The starting design is a 68-residue minibinder against a DUF1643 domain-containing protein from Actinomycetota.

Target sequence: MSDVRGVTSAFTQVLSDDAVYEYRADRWWAEGPPLAFVGCNPSLITWQAGARLDPTSANCEAIARRDGYAGVTVLNLWALRGTDPRELRRHPDPIGPGWAEAFDEAVRDVGFVVGAWGTAPYCAGTRVARRRIGEVVDRLVALGLEVRCLGQTADGEPRHLSLRGVSRGALPALQPLVGRTTTP

Starting design: MWTIKYKKVYKDKKGRMVLYVIVESEDGFKVINTIINYDPNLTDEQQVEKAERAFELILKELGIELKN

Co-folded model of the target and the binder:
Amino acid sequence: MSDVRGVTSAFTQVLSDDAVYEYRADRWWAEGPPLAFVGCNPSLITWQAGARLDPTSANCEAIARRDGYAGVTVLNLWALRGTDPRELRRHPDPIGPGWAEAFDEAVRDVGFVVGAWGTAPYCAGTRVARRRIGEVVDRLVALGLEVRCLGQTADGEPRHLSLRGVSRGALPALQPLVGRTTTP
Amino acid sequence: MWTIKYKKVYKDKKGRMVLYVIVESEDGFKVINTIINYDPNLTDEQQVEKAERAFELILKELGIELKN
């Protein structure tokens, strides 16, 4: 889209025209590549003009800054905006018509993404969640991308960016997501 | 205390109307929205109007009040 390299700090979004979906959000503080994350689904209720970032967004930015990235790109398994992932089960199209195009464009030039959806997808139902996670992981593998994470849950999912119980100064290093099939 | 720094309405390669807007705070923080129409049955004018309503909704959700 537009060149943001001349901006000291910016927040960008790609949205559907009914504001039901958010396909991509970015935050930038320098020129250079962003660190790309894949969460469960977007939530915007925590950002306000001049307001503090929520803990998830703050962790995401802290990790990217620690590792030398110029920004953060946030993508999701589903583009349906909302704070309650159980709505993913009820909505007739939680993925959204622009998800695939925006997803592929956002990850075209990265070498890996950070999976960060945690167990939140299971609120949509176990079968639905496993299918969607598999679809997205398979897509990343087909695009030649590694999936990394900040640790894994007992169920083998990448940890959610909330990172409960971890202080900002002790955020984990990125590591490979282990035990997820990468076979095409 | 936010102003529209740049606003462009254009048709992308797939024929969709796109609203691209940069708003800027007094301290130079920018919010950049790209809003894309996905309803092929709307006229171009209807697509733009729908995107502008979505933009207003998003600014409200972000707590952004425009001065212009």

The binder lays its third strand alongside a target strand, with backbone hydrogen bonds running from target Ser9 to Asp17. Its helix covers target Leu15, Asp17 and Trp47. Salt bridges join binder Lys14 and Arg16 to target Glu101, and binder Glu61 to target Arg81.

All structures here are computer models, and every effect on binding is predicted from them rather than measured. Replacements are always in the binder, and each design is compared with the parent, the best design up to that point.

## Design 1

Problem: If Lys14→Ile + Arg16→Asn were adopted, would they be worth keeping for binding purposes?

Solution: No, predicted binding declines sharply. In the parent, Lys14 in a loop and Arg16 on the second strand both form salt bridges with target Glu101. Their neutral successors find no lasting contact, and the binder sits differently. Positive charge here probably helps position it, though the two losses cannot be separated. The parent stays.

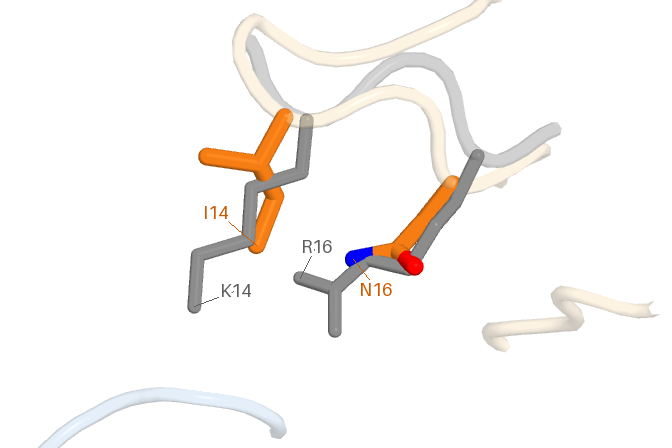
Lys14→Ile + Arg16→Asn with the old binder laid onto the new pose, old side chains gray and new ones orange; target residues, otherwise blue, are too distant to be drawn. These views use one predicted model apiece and draw its polar contacts as dashes; the text counts only contacts that most of the models share.

## Design 2

Problem: How does Phe29→Pro + Ala51→Lys fare against the target compared with the parent?

Solution: It is predicted to fare far worse, with no reliable placement on the target. Binder Phe29, on the third strand, had rested against target Ser9, Ala10, Phe11 and Trp47, while Ala51 in the helix only grazed Asp17. Proline lacks a backbone NH and may distort the pairing strand, but the bulkier lysine could also contribute. Neither is kept.

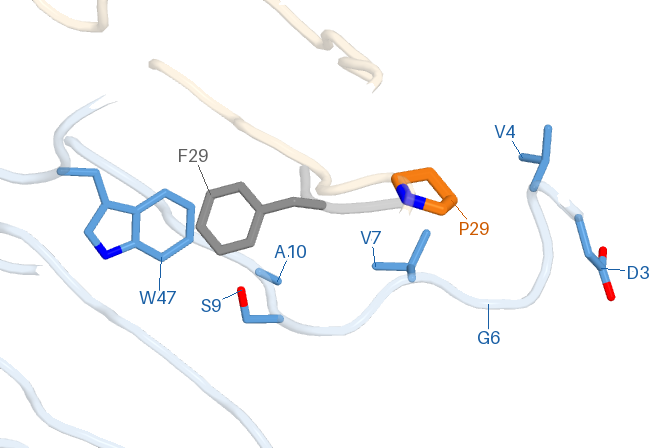
Phe29→Pro, with target residues including Ser9, Ala10 and Trp47.

## Design 3

Problem: If Asn37→Lys + Tyr38→His were made, would binding suffer?

Solution: No, modelled binding actually improves. Both sit in the loop after the third strand. Lys37 gives up the asparagine's hydrogen bond to target Asp17 and hardly reaches it. Tyr38 lay against target Ser16, Tyr23, Pro97 and Gly98; His38 meets Tyr21 and Pro97 and makes a backbone hydrogen bond to Asp17.

Binder Val31 also gains contact with target Phe11 and Trp47, and binder Ile36 with Val14. The smaller ring may let the strand settle closer, though neither replacement is tested alone. This becomes the parent.

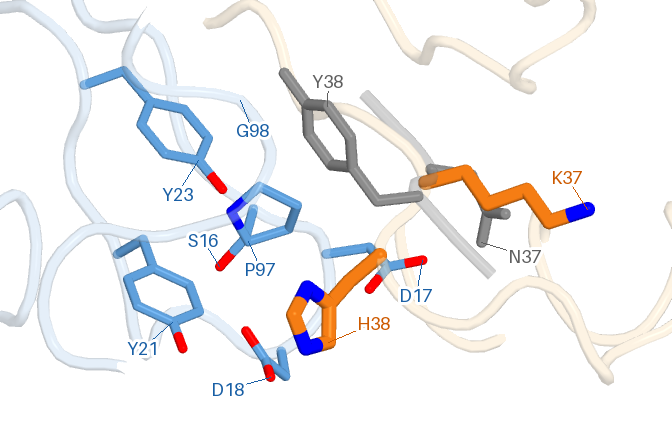
Asn37→Lys + Tyr38→His, with target residues including Asp17, Tyr21, Tyr23 and Pro97.

## Design 4

Problem: Does Ala54→Ile + Ile58→Gln weaken or strengthen the binder's grip?

Solution: It greatly weakens the predicted grip, and the model cannot dock the binder with confidence. In the parent's helix, Ala54 fits against target Asp17 and Ile58 against Leu15. A branched side chain may crowd the first site, while a polar amide is a poorer partner for leucine at the second. The pair is dropped.

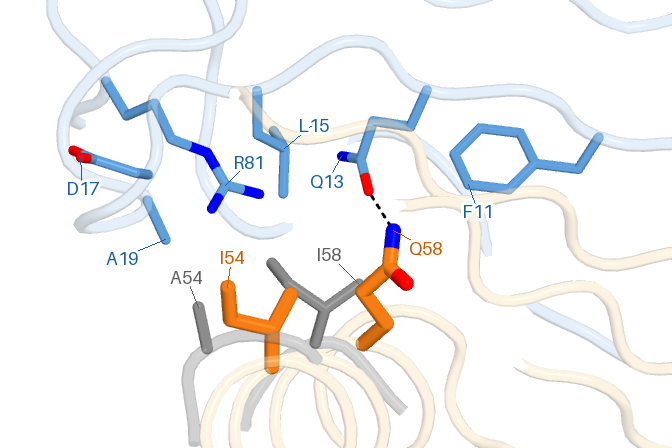
Ala54→Ile + Ile58→Gln, with target residues including Leu15, Asp17 and Ala19.

## Design 5

Problem: Should I expect Lys13→Ser + Lys14→Glu to leave binding intact, or change it?

Solution: Expect a large change for the worse, with no dependable binding position. In this binder loop, Lys13 had no regular target contact and Lys14 formed a salt bridge with target Glu101. Together the replacements make the loop more negative near an acidic residue. That may matter, but it does not establish that either is harmful alone. The parent is unchanged.

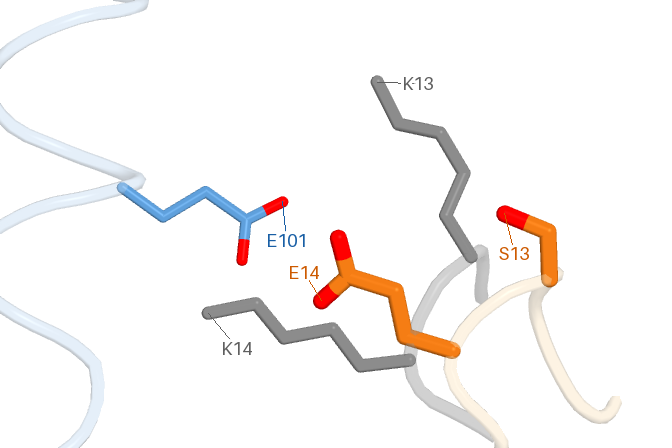
Lys13→Ser + Lys14→Glu laid onto the earlier design's pose, with target Glu101.

## Design 6

Problem: Would Ala54→Gln + Ile58→Gln be worth adopting?

Solution: No, computed binding falls steeply and the placement is uncertain. The helix again loses the small alanine beside target Asp17 and the isoleucine against Leu15. Glutamine at 54 offers hydrogen bonding but does not rescue the design. Ile58→Gln, shared with Design 4, is a suspect, though both designs also enlarge position 54. Both replacements are discarded.

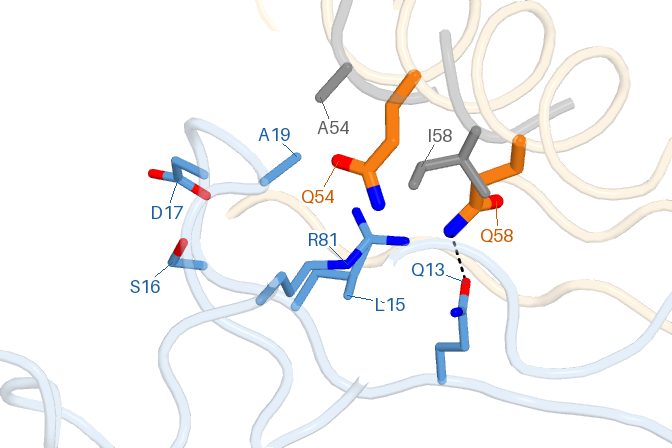
Ala54→Gln + Ile58→Gln, with target residues including Gln13, Leu15 and Asp17.

## Design 7

Problem: How does Glu61→Lys + Leu62→Gln compare with the parent?

Solution: Much worse in the prediction, which finds no convincing docked arrangement. Binder Glu61, in the helix, had a salt bridge with target Arg81 and a backbone hydrogen bond to Gln48. Leu62 nestled against target Phe11 and Trp47 and bonded through its backbone to Ala49. Lysine would face a like charge, and glutamine would put a polar group against aromatic rings. Either could explain the loss, and the parent stays.

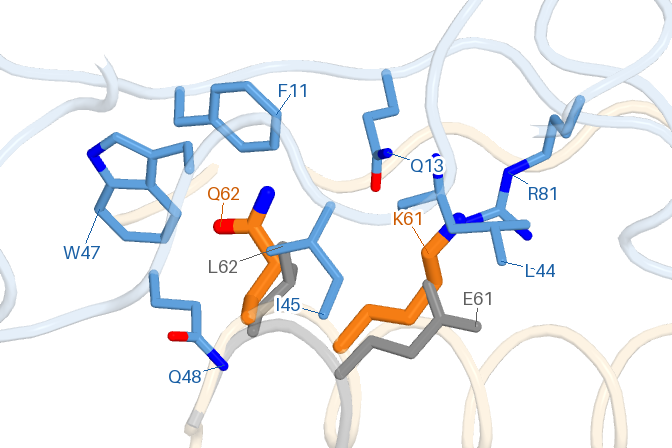
Glu61→Lys + Leu62→Gln laid onto the earlier design's pose, with target residues including Phe11, Trp47 and Arg81.

## Design 8

Problem: If Arg16→Thr + Glu61→Lys were made, would binding suffer?

Solution: Yes, predicted binding suffers badly, and no trustworthy pose emerges. The parent's salt bridges from binder Arg16 to target Glu101 and from binder Glu61 to target Arg81 both lose a partner. Threonine is short and neutral, and lysine has the wrong charge for arginine. Keeping Leu62 is not enough, which suggests that these charge pairings matter. Neither replacement goes forward.

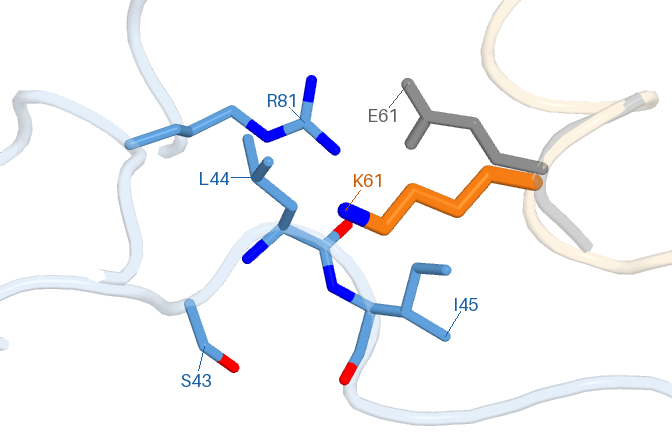
Glu61→Lys laid onto the earlier design's pose, with target Ser43, Leu44, Ile45 and Arg81.

## Design 9

Problem: Does Ala51→Val + Ala54→Asp strengthen or weaken the hold on the target?

Solution: It weakens the modelled hold severely, leaving the binder's position in doubt. Both helix alanines face target Asp17, Ala51 only brushing it and Ala54 pressing against it. Valine adds bulk and suits a helix less well, while aspartate would bring negative charges together. Crowding and repulsion are both plausible. The alanines remain.

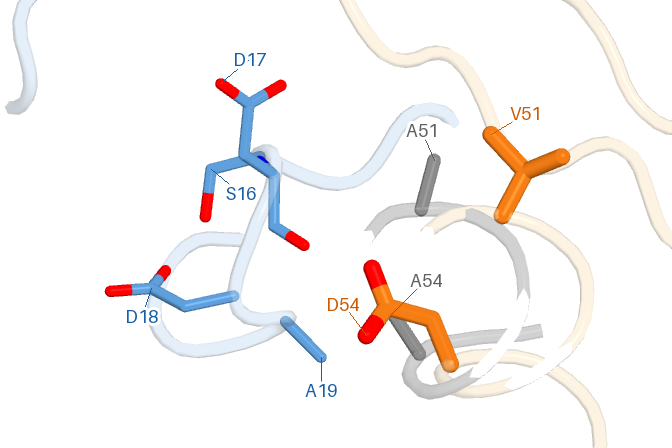
Ala51→Val + Ala54→Asp, with target Ser16, Asp17, Asp18 and Ala19.

## Design 10

Problem: Should I expect binding to stay intact with Asp39→Gln + Glu61→Arg?

Solution: No, expect it to become far worse. Binder Asp39, in a loop, only skimmed target Asp17, and Gln39 has no lasting contact. The binder adopts another pose, with Arg61 against target Trp28 and Pro34 in place of the glutamate's contacts with Gln48 and Arg81. As with lysine, a positive charge at 61 probably disfavors the original site, although it never appears alone. The parent stands.

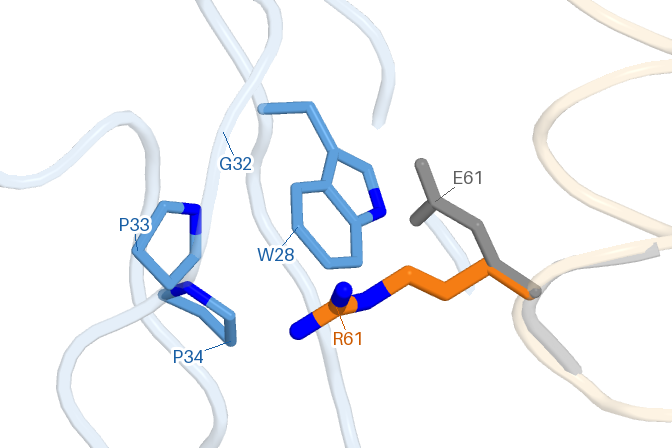
Glu61→Arg with the old binder laid onto the new pose, showing target Trp28, Gly32, Pro33 and Pro34.

## Design 11

Problem: If Trp2→Asn + Tyr20→Ile + Lys30→Arg were adopted, would they be worth keeping?

Solution: No, predicted binding declines. On the binder's first strand, Trp2 rested on target Ala49, whereas Asn2 just grazes target Ala51. On the second, Ile20 loses the tyrosine's faint contact with target Ser2. On the third, Arg30 lacks the backbone bonds that Lys30 made to target Ser9 and Phe11.

The binder shifts, its Phe29 pairing with target Gly6 and Thr8 and its Arg16 losing the bridge to target Glu101. Disturbed strand pairing is a likely cost, but the contacts do not reveal which replacement causes it. None is kept.

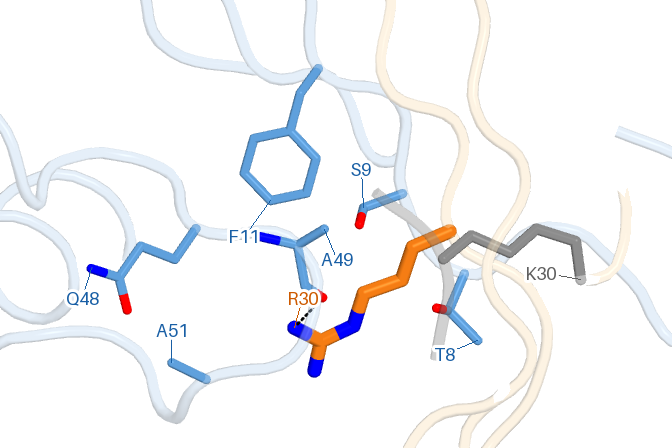
Lys30→Arg with the old binder laid onto the new pose, showing target residues including Thr8, Ser9 and Phe11.

## Design 12

Problem: How does Asn33→Leu + Ala54→Ile + Leu57→Lys fare against the parent?

Solution: It fares far worse in the model. On the third strand, Leu33 cannot make the asparagine's hydrogen bond to target Gln13. In the helix, Ile54 leaves Asp17 and only brushes target Asp18 and Ala19, while position 57 has no steady contact before or after.

Binder Ile35, Ile36 and His38 also lose their packing against target Asp17, Val14 and Pro97, respectively. Extra bulk at 54 may be prying this end apart, consistent with the earlier enlargements there. The parent is retained.

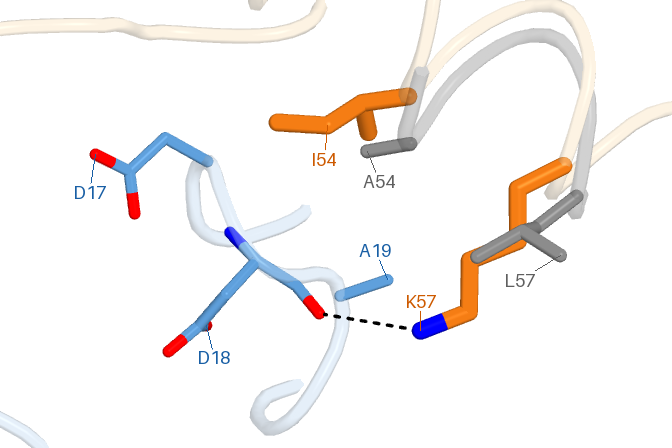
Ala54→Ile + Leu57→Lys, with target Asp17, Asp18 and Ala19.

## Design 13

Problem: If Lys14→Glu + Asn33→Leu + Lys37→Ser were made, would binding suffer?

Solution: No, predicted binding improves greatly. Glu14 gives up the salt bridge to target Glu101, Leu33 loses the hydrogen bond to Gln13, and Ser37 touches Asp17 as lightly as the lysine did. The gains lie elsewhere: binder Arg16 hydrogen-bonds to the backbone of target Pro97, Ile36 packs against target Tyr23, and His38 hydrogen-bonds to that tyrosine. Binder Lys50 loses contact with target Asp18.

The binder may seat better around Tyr23, but the replaced residues' own contacts do not explain why. Glu14 and Leu33, both present in earlier losing designs, are evidently tolerated in this combination. This becomes the parent.

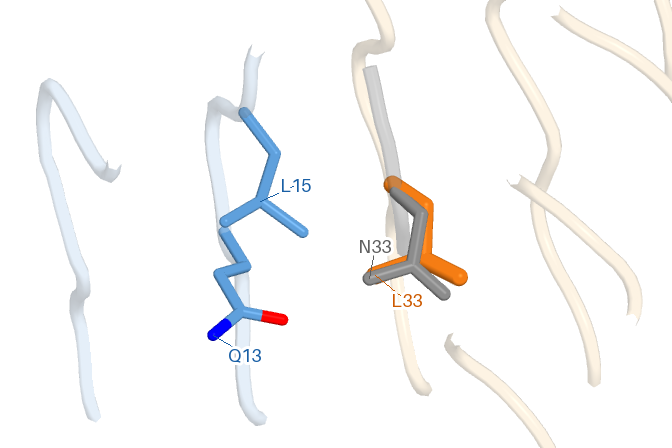
Asn33→Leu, with target Gln13 and Leu15.

## Design 14

Problem: Does Phe29→Ser + Ile36→Gln weaken or strengthen the grip?

Solution: Neither; the computed grip is essentially unchanged. On the third strand, Ser29 trades the ring's broad packing for a hydrogen bond to target Ser9. Gln36 preserves the isoleucine's packing on target Val14 and Tyr23 and its backbone bonds to Leu15 and Asp17. Binder Tyr20, Ile22 and Lys30 gain contacts with target Asp3, perhaps offsetting the lost ring. With no clear gain, the parent stays.

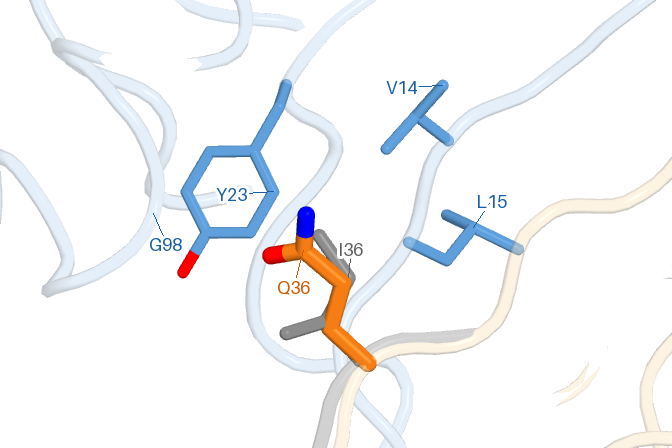
Ile36→Gln, with target Val14, Leu15, Tyr23 and Gly98.

## Design 15

Problem: Should I expect Phe29→Leu + Lys30→Tyr + Ile58→Gly to leave binding intact, or change it?

Solution: Expect a large change for the worse. Of the phenylalanine's target partners, Leu29 keeps only Trp47. Tyr30 preserves the backbone bonds to target Ser9 and Phe11 and adds contact with Val7. Gly58 loses the packing on Leu15, the binder shifts, and its Ile36 leaves target Tyr23. Since Design 14 manages without Phe29, glycine is the likelier cause, as it removes a hydrophobic contact and can loosen a helix. These replacements are not kept.

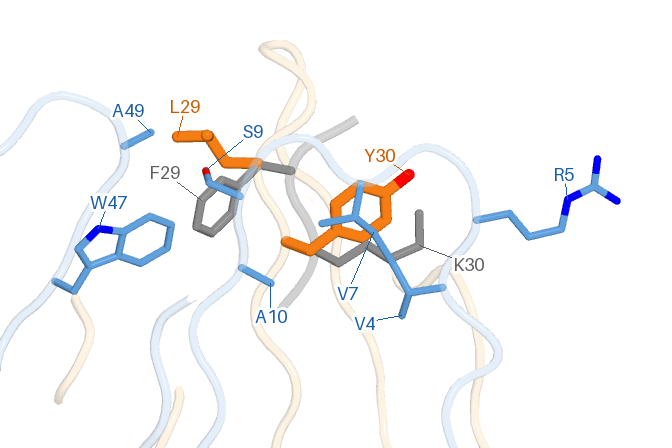
Phe29→Leu + Lys30→Tyr, with target residues including Val7, Ser9 and Trp47.

## The resulting design

Design 13 is the best overall, with a confidently modelled interface and far better predicted binding than the start. Relative to the start, it carries Lys14→Glu + Asn33→Leu + Asn37→Ser + Tyr38→His.

Final sequence: MWTIKYKKVYKDKEGRMVLYVIVESEDGFKVILTIISHDPNLTDEQQVEKAERAFELILKELGIELKN

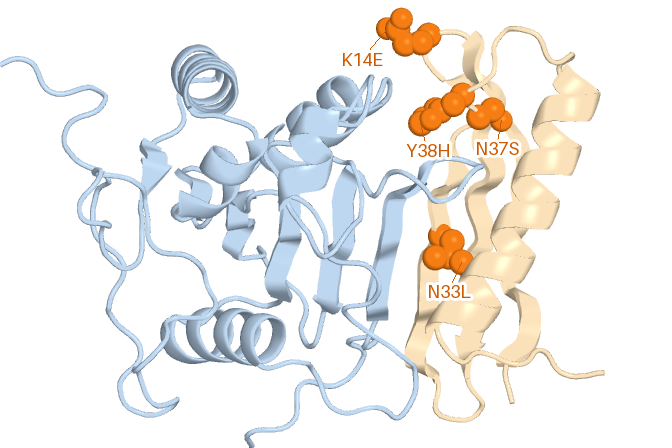
The whole final complex, with the target pale blue, the binder pale orange and the side chains that differ from the start as orange spheres.

## What this target wants

The predictions favor a binder strand whose positions 30, 32, 34 and 36 pair through the backbone with target Ser9 to Asp17. Binder Val31 and Leu62 supply hydrophobic packing against target Phe11 and Trp47, and Ile58 against Leu15. The best design has a small alanine at 54 beside target Asp17, and a histidine at 38 that hydrogen-bonds to target Tyr23. Positions 29 and 36 allow some variety, accepting serine and glutamine together.

Among charges, the predictions favor binder Arg16 opposite target Glu101 and binder Glu61 opposite target Arg81, while the salt bridge from binder position 14 is dispensable. They disfavor designs with proline in the pairing strand, larger or acidic residues at 54, glutamine or glycine at 58, positive charge at 61, or glutamine at 62. Because every replacement comes with others, these preferences remain inferences from combinations.